# Side-chain swaps in an antibody against a Spiroplasma sugar-phosphate isomerase

The surface this antibody covers is a helix, a turn and the following strand near the N-terminus of an RpiB/LacA/LacB family sugar-phosphate isomerase from Spiroplasma. It offers acidic side chains, small hydrophobic patches and exposed backbone.

Target sequence: MNKKVIAIANDHSASEFRKPIIEYLEQAGYEVLDLGTKDSKPVDYPDFGVKIAKAIVAQKAELGIAICGTGIGISIAANRFHGVRCALVYEEETTRLARQHNNANVIALGARIISSYKAVELVKIFLDTPISSETRHQNRIKKLD

Starting antibody Fv: VH: QVQLVQSGAEVKKPGSSVKVSCKASGGTRKVLSYSWVRQAPGQGLEWMGWISRSIDKTNYAQKFQGRVIITADESSNTAYMELNSLKSEDTAVYYCAKLWMKYTEEDLPVLSMFIEIWGQGTMVTVSS VL: DIVLTQTPLSLPVSLGDQASISCRSSQSLLNSDGDNYLHWYLQKPGQSPKLLIYKASNRYSGVPDRFSGSGSGTDFTLKISRVEAEDLGVYFCSQTLNSSGITFGAGTKLELK

In silico complex, binder last:
């Protein structure tokens, strides 16, 4: 069981966008489960949302990063799976709260919406933010499942 | 920052075995993957094998297949390399190293790796 | 086996010089993911190797920007823009494209004239 492994999944729109994220994960010492496409040939983003969701449910990775053009479609696809809490994020505060209060186990990023530099900042926040231990947050998280 | 601390120097007779330990400390995460590399006096680097707890695989260089056993204990954050049937040619500094990995879910084949952080080395001398 | 050939084997320099070290591979190190799995290490006298550059051109954390790596396929270069005394030692290239047969170059000794 590889609890320290970070999954990344993306469609073709993020084949360049993902590179600084992978570099951050390398420099920070995270092992990576790579579920994304590496070239720009068109592929179906719902397939990658399904892949990352299954990896989270099967506990092959503890946390995940899902990327498509806007992040919206891959987030919708991943959230079809019980136990997956995928947060579509664009900003530092919502990223921190998604992890801290909502126990998001996947974040979704929009490669056409934010810069790859911003994406790395959001990934760092997501991975570094501890889950709140407060009972009211824990009870609400159970309802999301 | 992760540090790898290896067991002390050893002097061995031909035909015996040696087991070198490598404890990872100083990081917030357990080390999942280790590689072992040796360096004979005045010579270059020779890869021996790696173990990954991420994919539950161990892989040995062909030269050492059948003589080397590499293990890792996640609970103690420690890796071990045992080399059997020692010869004078096995006199070397033995390094453990943290191995970074990227892999895919399909049979979990390794897509890429690199040796990231090295231990201080353990001198093993084999003499009659 | 993937053979890595380093040139030169010995590189005498003066402090402040630019230095360039070559590593040639017997086969392409370019993976299907678009990365070259060639890495550079420095081993100072009496020390263990330290990672400088991974995947041909990425400086590892804490490595000064005077170090740069370039190349693709079979030909790779490590450059030091201004050699300092702390840069002296043996430089090794290494490939990890073959995860069952990791190999190293013979080394290049960077030393004072």
């Amino acid at each position: 069981m590889n609890k320290k492994v970070i999954a990344i999944a993306n469609d073709h729109s993020a084949s360049e966008f993902r590179k600084p994220i992978i570099e951050y994960l390398e420099q920070a010492g995270y092992e990576v489960l790579d579920l994304g496409t590496k070239d720009s040939k068109p592929v179906d983003y719902p397939d990658f949302g399904v892949k990352i969701a299954k990896a989270i449910v099967a506990q092959k990775a503890e946390l995940g990063i899902a990327i498509c053009g806007t992040g919206i479609g891959i987030s919708i696809a991943a959230n079809r799976f019980h136990g997956v809490r995928c947060a579509l994020v664009y900003e530092e505060e919502t990223t921190r709260l998604a992890r801290q209060h909502n126990n998001a186990n996947v974040i979704a990023l929009g490669a056409r919406i934010i810069s790859s530099y911003k994406a790395v900042e959001l990934v760092k926040i997501f991975l570094d933010t501890p889950i709140s231990s407060e009972t009211r947050h824990q009870n609400r998280i159970k309802k999301l499942d | 920052q992760v540090q790898l601390v290896q067991s002390g120097a050893e002097v061995k007779k031909p035909g015996s075995s040696v087991k070198v330990s490598c404890k990872a400390s100083g990081g917030t995460r357990k080390v999942l993957s280790y590689s072992w590399v040796r360096q004979a006096p005045g010579q270059g680097l020779e890869w021996m094998g790696w173990i990954s707890r991420s994919i539950d695989k161990t892989n040995y260089a062909q030269k050492f297949q059948g003589r080397v056993i590499i293990t890792a204990d996640e609970s103690s954050n420690t890796a071990y390399m045992e080399l059997n049937s020692l010869k004078s040619e096995d006199t070397a500094v033995y390094y453990c190293a943290k191995l970074w990995m990227k892999y895919t879910e399909e049979d979990l084949p390794v897509l890429s790796m690199f040796i990231e952080i090295w231990g201080q080395g353990t001198m093993v001398t084999v003499s009659s | 086996d993937i053979v890595l050939t380093q040139t030169p084997l010995s590189l005498p320099v003066s402090l402040g010089d630019q230095a360039s070290i070559s590593c040639r591979s017997s086969q392409s190190l370019l993976n299907s993911d678009g990365d070259n799995y060639l890495h550079w290490y420095l081993q100072k006298p009496g020390q263990s190797p330290k990672l400088l550059i991974y995947k041909a051109s990425n400086r590892y954390s804490g490595v000064p920007d005077r170090f740069s790596g370039s190349g693709s396929g079979t030909d790779f270069t490590l450059k030091i823009s201004r050699v300092e005394a702390e840069d002296l030692g043996v430089y090794f290239c290494s490939q990890t494209l073959n995860s069952s047969g990791i190999t190293f170059g013979a080394g290049t000794k960077l030393e004072l004239k």

Every structure and outcome here is computed, with no laboratory measurement behind it. Numbering runs sequentially along each chain, without an antibody numbering scheme, and antibody residues are marked heavy or light.

At the start, heavy CDR-H3 lies along the target strand, where heavy Met101 and Tyr103 pair with the backbone at target Val32 and Asp34. Heavy Ser33 and Ser54 hydrogen-bond to target Glu31, while light Lys55 forms a salt bridge with target Glu26. Each candidate is made from, and compared with, the best design so far, called the template.

## Heavy Tyr103Phe, heavy Leu111Val and light Ser61Leu

With these swaps together, the candidate is expected to be a weaker binder. In CDR-H3, heavy Tyr103 pairs with the target strand and heavy Leu111 grazes target Asp34 and Lys38, while light Ser61 in CDR-L2 has no steady contact. The candidate cannot be placed confidently on the target, and no single swap can be blamed.

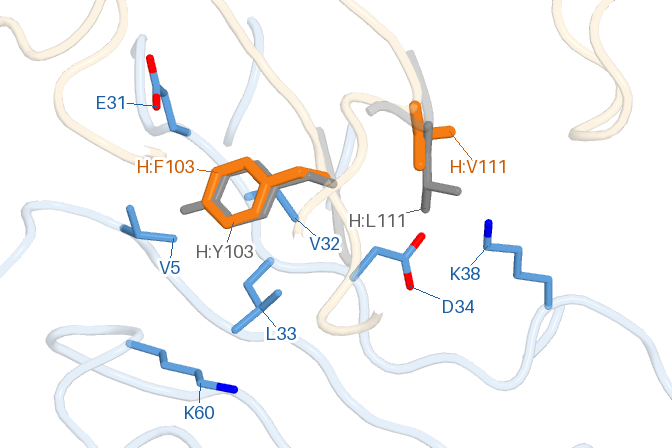
Heavy Tyr103Phe and Leu111Val near target Val32, Leu33, Asp34 and Lys38, with old side chains gray, new ones orange and target residues blue. The close-ups each come from a single predicted structure, whose polar contacts are dashed; the description keeps to bonds found in a majority of the models.

## Light Asp33Phe

Light Asp33Phe is predicted to be damaging. The CDR-L1 aspartate has no steady target contact, yet with a bulky aromatic in its place the binding pose becomes uncertain. The contacts do not explain why.

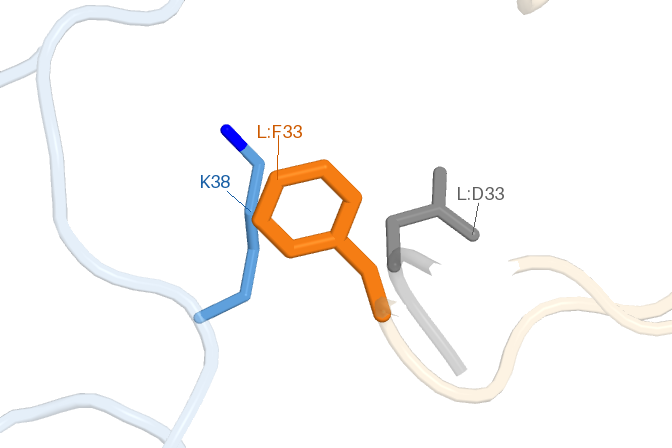
Light Asp33Phe near target Lys38, with the variant laid onto the template's pose.

## Heavy Ser54Leu

A weaker binder is expected from heavy Ser54Leu. The serine, in CDR-H2, hydrogen-bonds to target Glu31, and no reliable pose emerges with leucine. A larger side chain with no hydroxyl is probably a poor neighbor for that carboxylate.

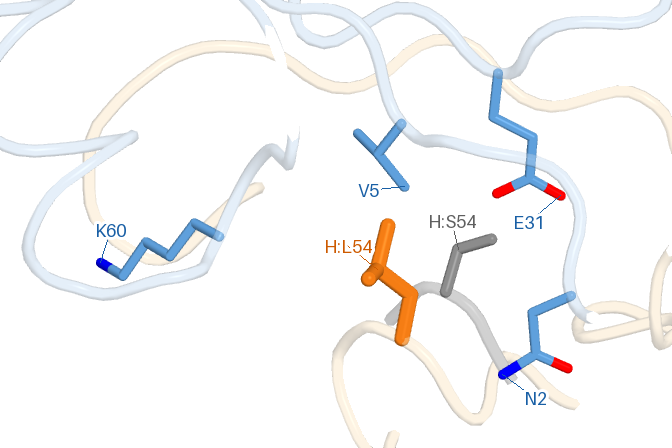
Heavy Ser54Leu near target Glu31, Asn2, Val5 and Lys60.

## Heavy Leu99Phe

The prediction for heavy Leu99Phe is that it is damaging. This leucine near the base of CDR-H3 only brushes target Glu31, and the candidate has no dependable pose. The ring might disturb the loop's own packing, though the contacts cannot show that.

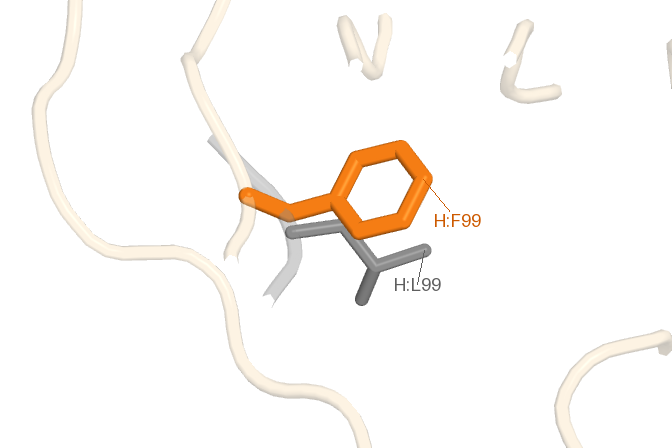
Heavy Leu99Phe, with no target residue close enough to be drawn.

## Heavy Thr28Tyr

Heavy Thr28Tyr is predicted to be advantageous, and the candidate becomes the template. Neither residue at this CDR-H1 position steadily touches the target, and elsewhere light Tyr54 stops resting against target Glu26. The contacts leave the gain unexplained.

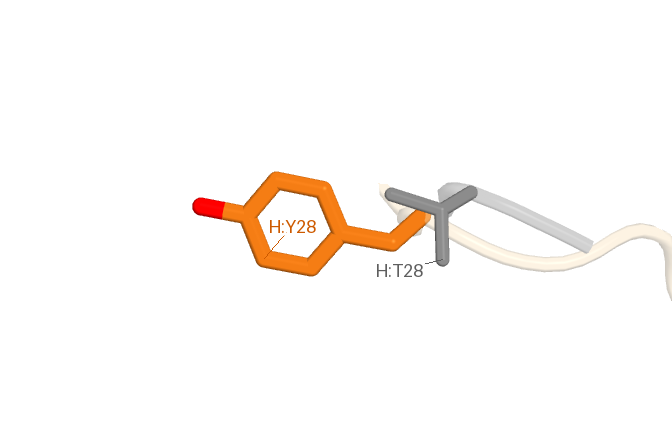
Heavy Thr28Tyr, with no target residue close enough to be drawn.

## Heavy Leu32Trp, Lys102Leu and Tyr103Gln

This combination is expected to be a much weaker binder. In the template, heavy Leu32 in CDR-H1 leans on target Lys4 and Glu31, heavy Lys102 forms a salt bridge with target Asp34, and heavy Tyr103 lies against target Glu31 and Leu33. Changing them together removes a positive charge and reshapes the packing, and no trustworthy pose remains. Their separate effects are unknown.

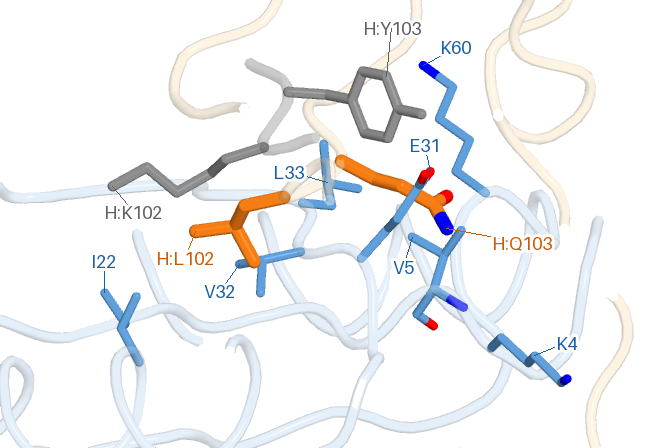
Heavy Tyr103Gln and Lys102Leu near target Ile22, Glu31, Val32 and Leu33, with the variant laid onto the template's pose.

## Heavy Leu32Thr, Ser54Lys and Tyr103Trp

Together these swaps are predicted to be severely damaging. All the replaced residues touch target Glu31, with heavy Ser54 and Tyr103 hydrogen-bonding to it. Lysine might seem a natural partner for glutamate, but this candidate cannot be positioned with confidence. Remodelling so much around one target residue may cost more than a complementary charge can repay.

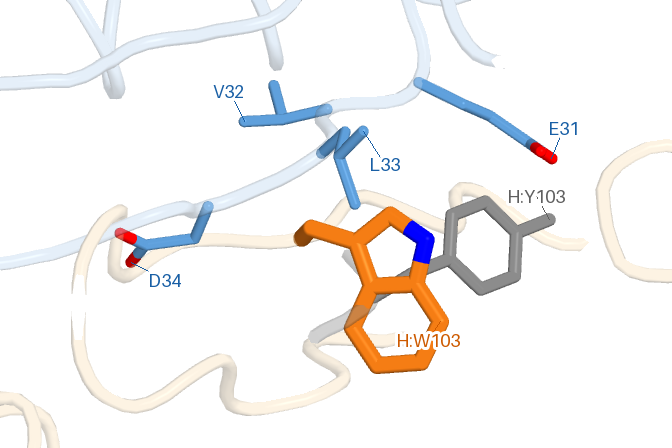
Heavy Tyr103Trp near target Glu31, Val32, Leu33 and Asp34, with the variant laid onto the template's pose.

## Light Asp33Phe with heavy Tyr28 in place

On the current template, light Asp33Phe is expected to give a far weaker binder. Again the aspartate has no steady contact, and again the pose is uncertain with phenylalanine. The repeated result suggests an indirect role, perhaps in loop shape or overall charge.

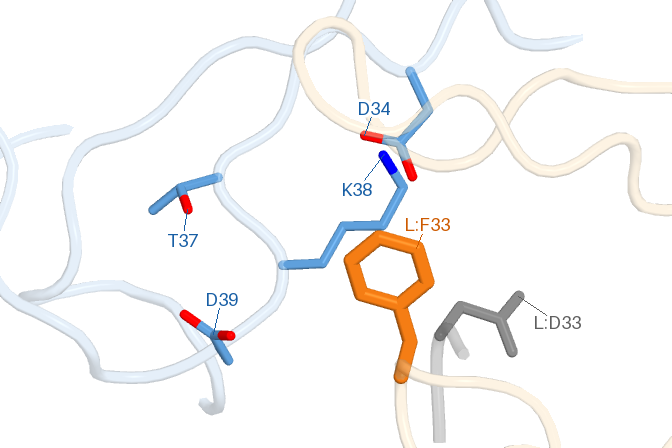
Light Asp33Phe near target Asp34, Thr37, Lys38 and Asp39, with the variant laid onto the template's pose.

## Heavy Leu32Tyr, Tyr103Leu and Glu105Pro

These swaps are predicted to be highly damaging as a set. Besides altering the heavy Leu32 and Tyr103 contacts around target Glu31, they replace heavy Glu105, which rests on target Leu35. No convincing pose results. Proline restricts the backbone and could strain CDR-H3 beside the strand pairing, but its effect is not isolated.

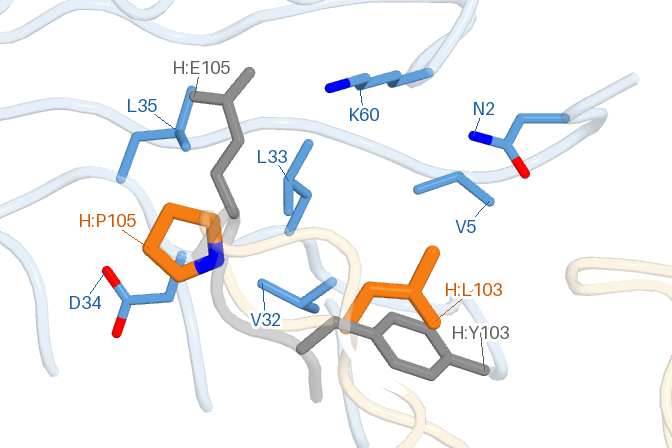
Heavy Tyr103Leu and Glu105Pro near target Val32, Leu33, Asp34 and Leu35.

## Heavy Tyr28Asp, Trp100Thr and Lys102Arg

This candidate is expected to be a much stronger binder and takes over as the template. Heavy Asp28, like the tyrosine, makes no steady contact. In CDR-H3, heavy Thr100 keeps the tryptophan's contact with target Glu26 but gives up its contact with Val32 and its hydrogen bond to the Tyr30 backbone. Heavy Arg102 retains the salt bridge to target Asp34 and also reaches Ile22, although its charge still lies near target Arg18.

Nearby, heavy Ser33 gains a backbone hydrogen bond to target Glu31, and heavy Lys98 bonds to the backbone of target Gly29. Heavy Tyr103 trades target Glu31 for Val5, and heavy Leu32 leaves target Lys4. A smaller side chain beside a longer one may let the loop settle better, but the credit belongs to the whole set.

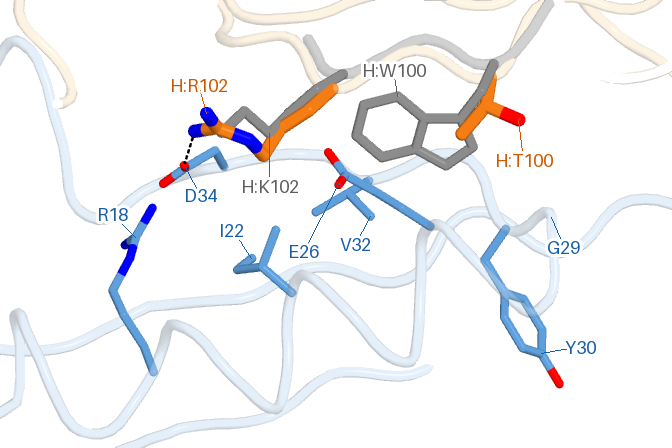
Heavy Lys102Arg and Trp100Thr near target Arg18, Ile22, Glu26, Val32 and Asp34.

## Heavy Arg102Ala, Tyr103Leu and Glu116Trp

A far weaker binder is expected from this trio. Alanine cannot reproduce the salt bridge from heavy Arg102 to target Asp34, and leucine replaces a ring that covers target Val5, Val32 and Leu33. Tryptophan adds bulk where heavy Glu116, in CDR-H3, skims target Gln27 and Gly29. The pose becomes uncertain, and any of these changes could contribute.

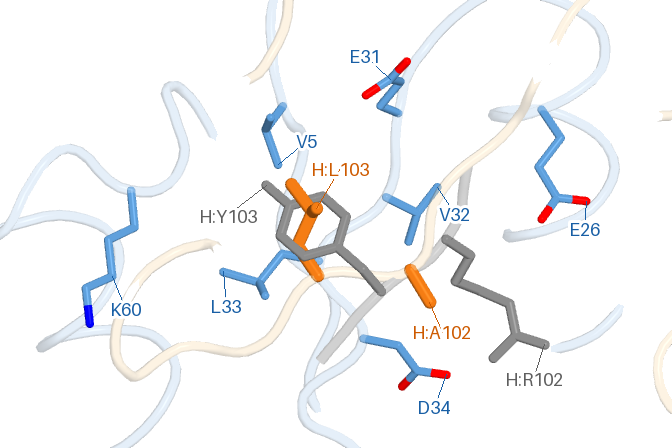
Heavy Tyr103Leu and Arg102Ala near target Val5, Glu26, Val32, Leu33 and Asp34.

## Heavy Val31Ser

Heavy Val31Ser is predicted to be damaging. The CDR-H1 valine has no steady target contact, and the serine only grazes target Lys3. Next door, heavy Leu32 loses its contact with target Glu31, so the valine may help hold the loop in position.

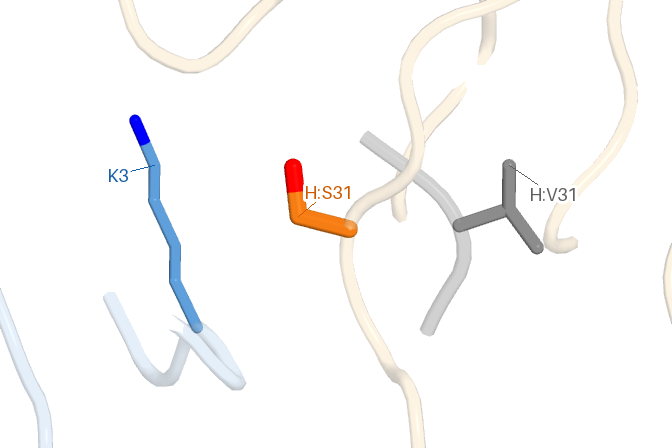
Heavy Val31Ser near target Lys3, with the old binder laid onto the new pose.

## Heavy Asp107Pro

With heavy Asp107Pro, the antibody is expected to be a stronger binder, and the swap is carried into the template. Neither residue steadily contacts the target, but heavy Thr100 now nestles against target Gly29. Proline may stiffen CDR-H3 in a useful shape, or removing a negative charge may help near this acidic surface.

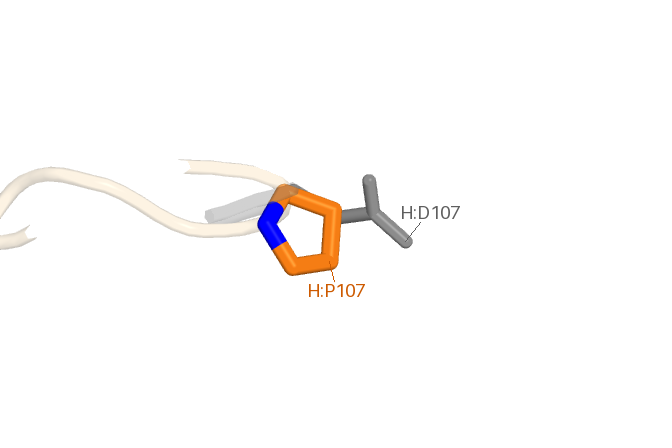
Heavy Asp107Pro, with no target residue close enough to be drawn.

## Heavy Val31Ser, Leu32Met and Thr58Ile

The combined swaps are predicted to be very damaging. Heavy Leu32 sits against target Lys3 and Glu31, whereas methionine only brushes Lys4 and Glu31. Heavy positions 31 and 58, the latter in CDR-H2, make no steady contact before or after.

CDR-H3 also shifts. Heavy Tyr103 loses its packing against target Val32, heavy Leu111 leaves target Asp34, and heavy Thr104 trades its hydrogen bond to the Asp34 backbone for simple contact. New links from heavy Glu105 to that backbone and from heavy Glu106 to target Lys51 apparently do not compensate.

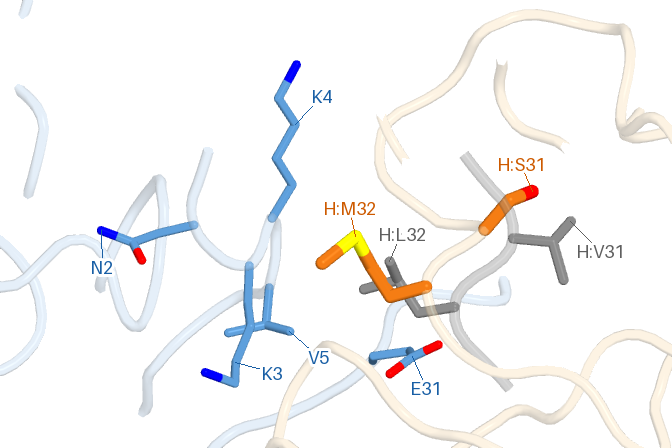
Heavy Leu32Met and Val31Ser near target Lys3, Lys4 and Glu31.

## Heavy Val31Ser with heavy Pro107 in place

Alone on this template, heavy Val31Ser is expected to yield a much weaker binder. The serine makes only glancing contact with target Glu31, and heavy Met101 now touches that residue too. The losses at heavy Tyr103, Thr104 and Leu111 recur, as does the salt bridge to target Lys51. This swap is therefore enough to produce much of the previous shift, supporting a structural role for the valine.

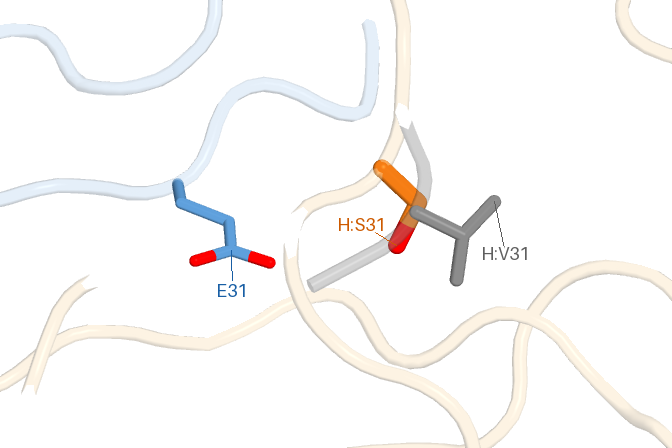
Heavy Val31Ser near target Glu31.

## Light Asn58Lys

Light Asn58Lys is predicted to be tolerated, with no clear change, so the template stays. The CDR-L2 asparagine hardly reaches target Glu23, while lysine lies against it and forms a salt bridge. Meanwhile, heavy Thr100 loses touch with target Gly29. That loss may offset the gain, and exposed salt bridges often add little because water competes for both charges.

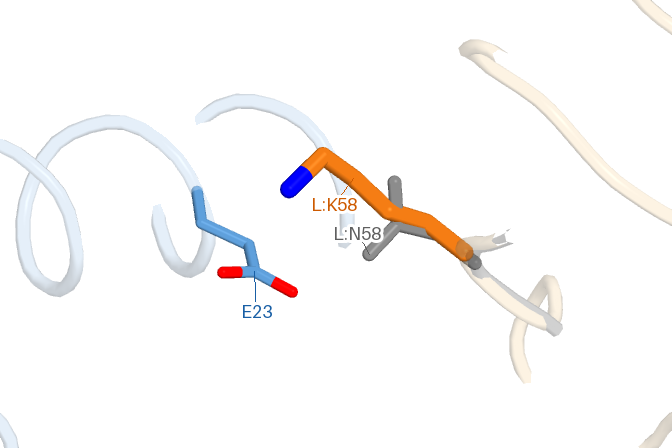
Light Asn58Lys near target Glu23.

## Heavy Ser54Asp

A much weaker binder is expected from heavy Ser54Asp. Serine's hydrogen bond to target Glu31 gives way to a carboxylate pressed against another, which probably repels it. Taken with the leucine result, this suggests that the site suits a small, neutral hydrogen-bond donor.

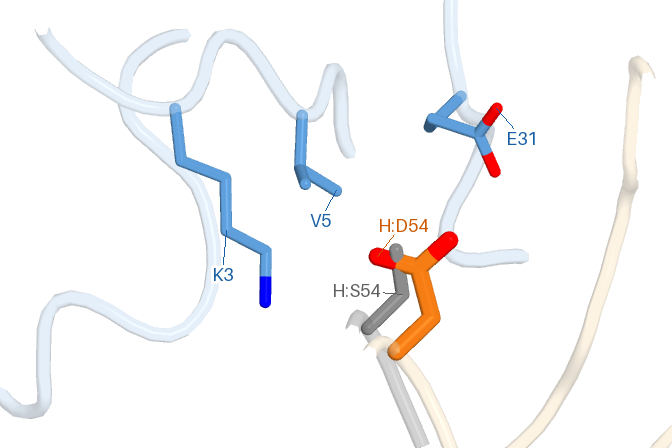
Heavy Ser54Asp near target Glu31, Lys3 and Val5.

## What this target wants from a binder

The best design carries heavy Thr28Asp, Trp100Thr, Lys102Arg and Asp107Pro. It has a confidently modelled interface and is expected to be a far stronger binder than the starting antibody.

Final sequence: VH: QVQLVQSGAEVKKPGSSVKVSCKASGGDRKVLSYSWVRQAPGQGLEWMGWISRSIDKTNYAQKFQGRVIITADESSNTAYMELNSLKSEDTAVYYCAKLTMRYTEEPLPVLSMFIEIWGQGTMVTVSS VL: DIVLTQTPLSLPVSLGDQASISCRSSQSLLNSDGDNYLHWYLQKPGQSPKLLIYKASNRYSGVPDRFSGSGSGTDFTLKISRVEAEDLGVYFCSQTLNSSGITFGAGTKLELK

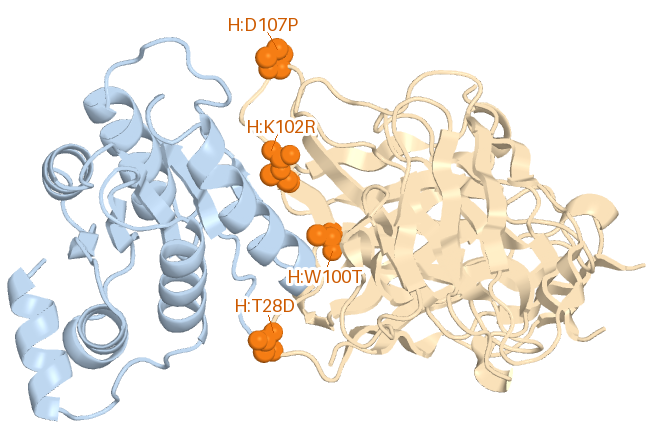
The final complex, with the target pale blue, the binder pale orange and side chains that differ from the start as orange spheres.

The predictions favor a CDR-H3 that follows the target strand, with heavy Met101, Tyr103 and Thr104 hydrogen-bonding to the backbone at target Val32 and Asp34. Tyrosine at heavy 103 also covers target Val32 and Leu33. Every candidate replacing it fares worse, though always alongside other swaps, and the same holds for heavy Leu32.

For the acidic residues, the predictions favor well-placed positive charges and hydroxyls. Heavy Arg102, beside a compact Thr100, bridges target Glu26 and Asp34 while touching Ile22, and light Lys55 also pairs with Glu26. Heavy Ser33 and Ser54 supply small donors for target Glu31.

Away from the direct contacts, the predictions favor valine at heavy 31, proline at heavy 107, and the original heavy Leu99 and light Asp33 over phenylalanine. They argue against a bulky hydrophobic or acidic side chain at heavy 54, and against gaining peripheral salt bridges at the expense of the fit along the target strand.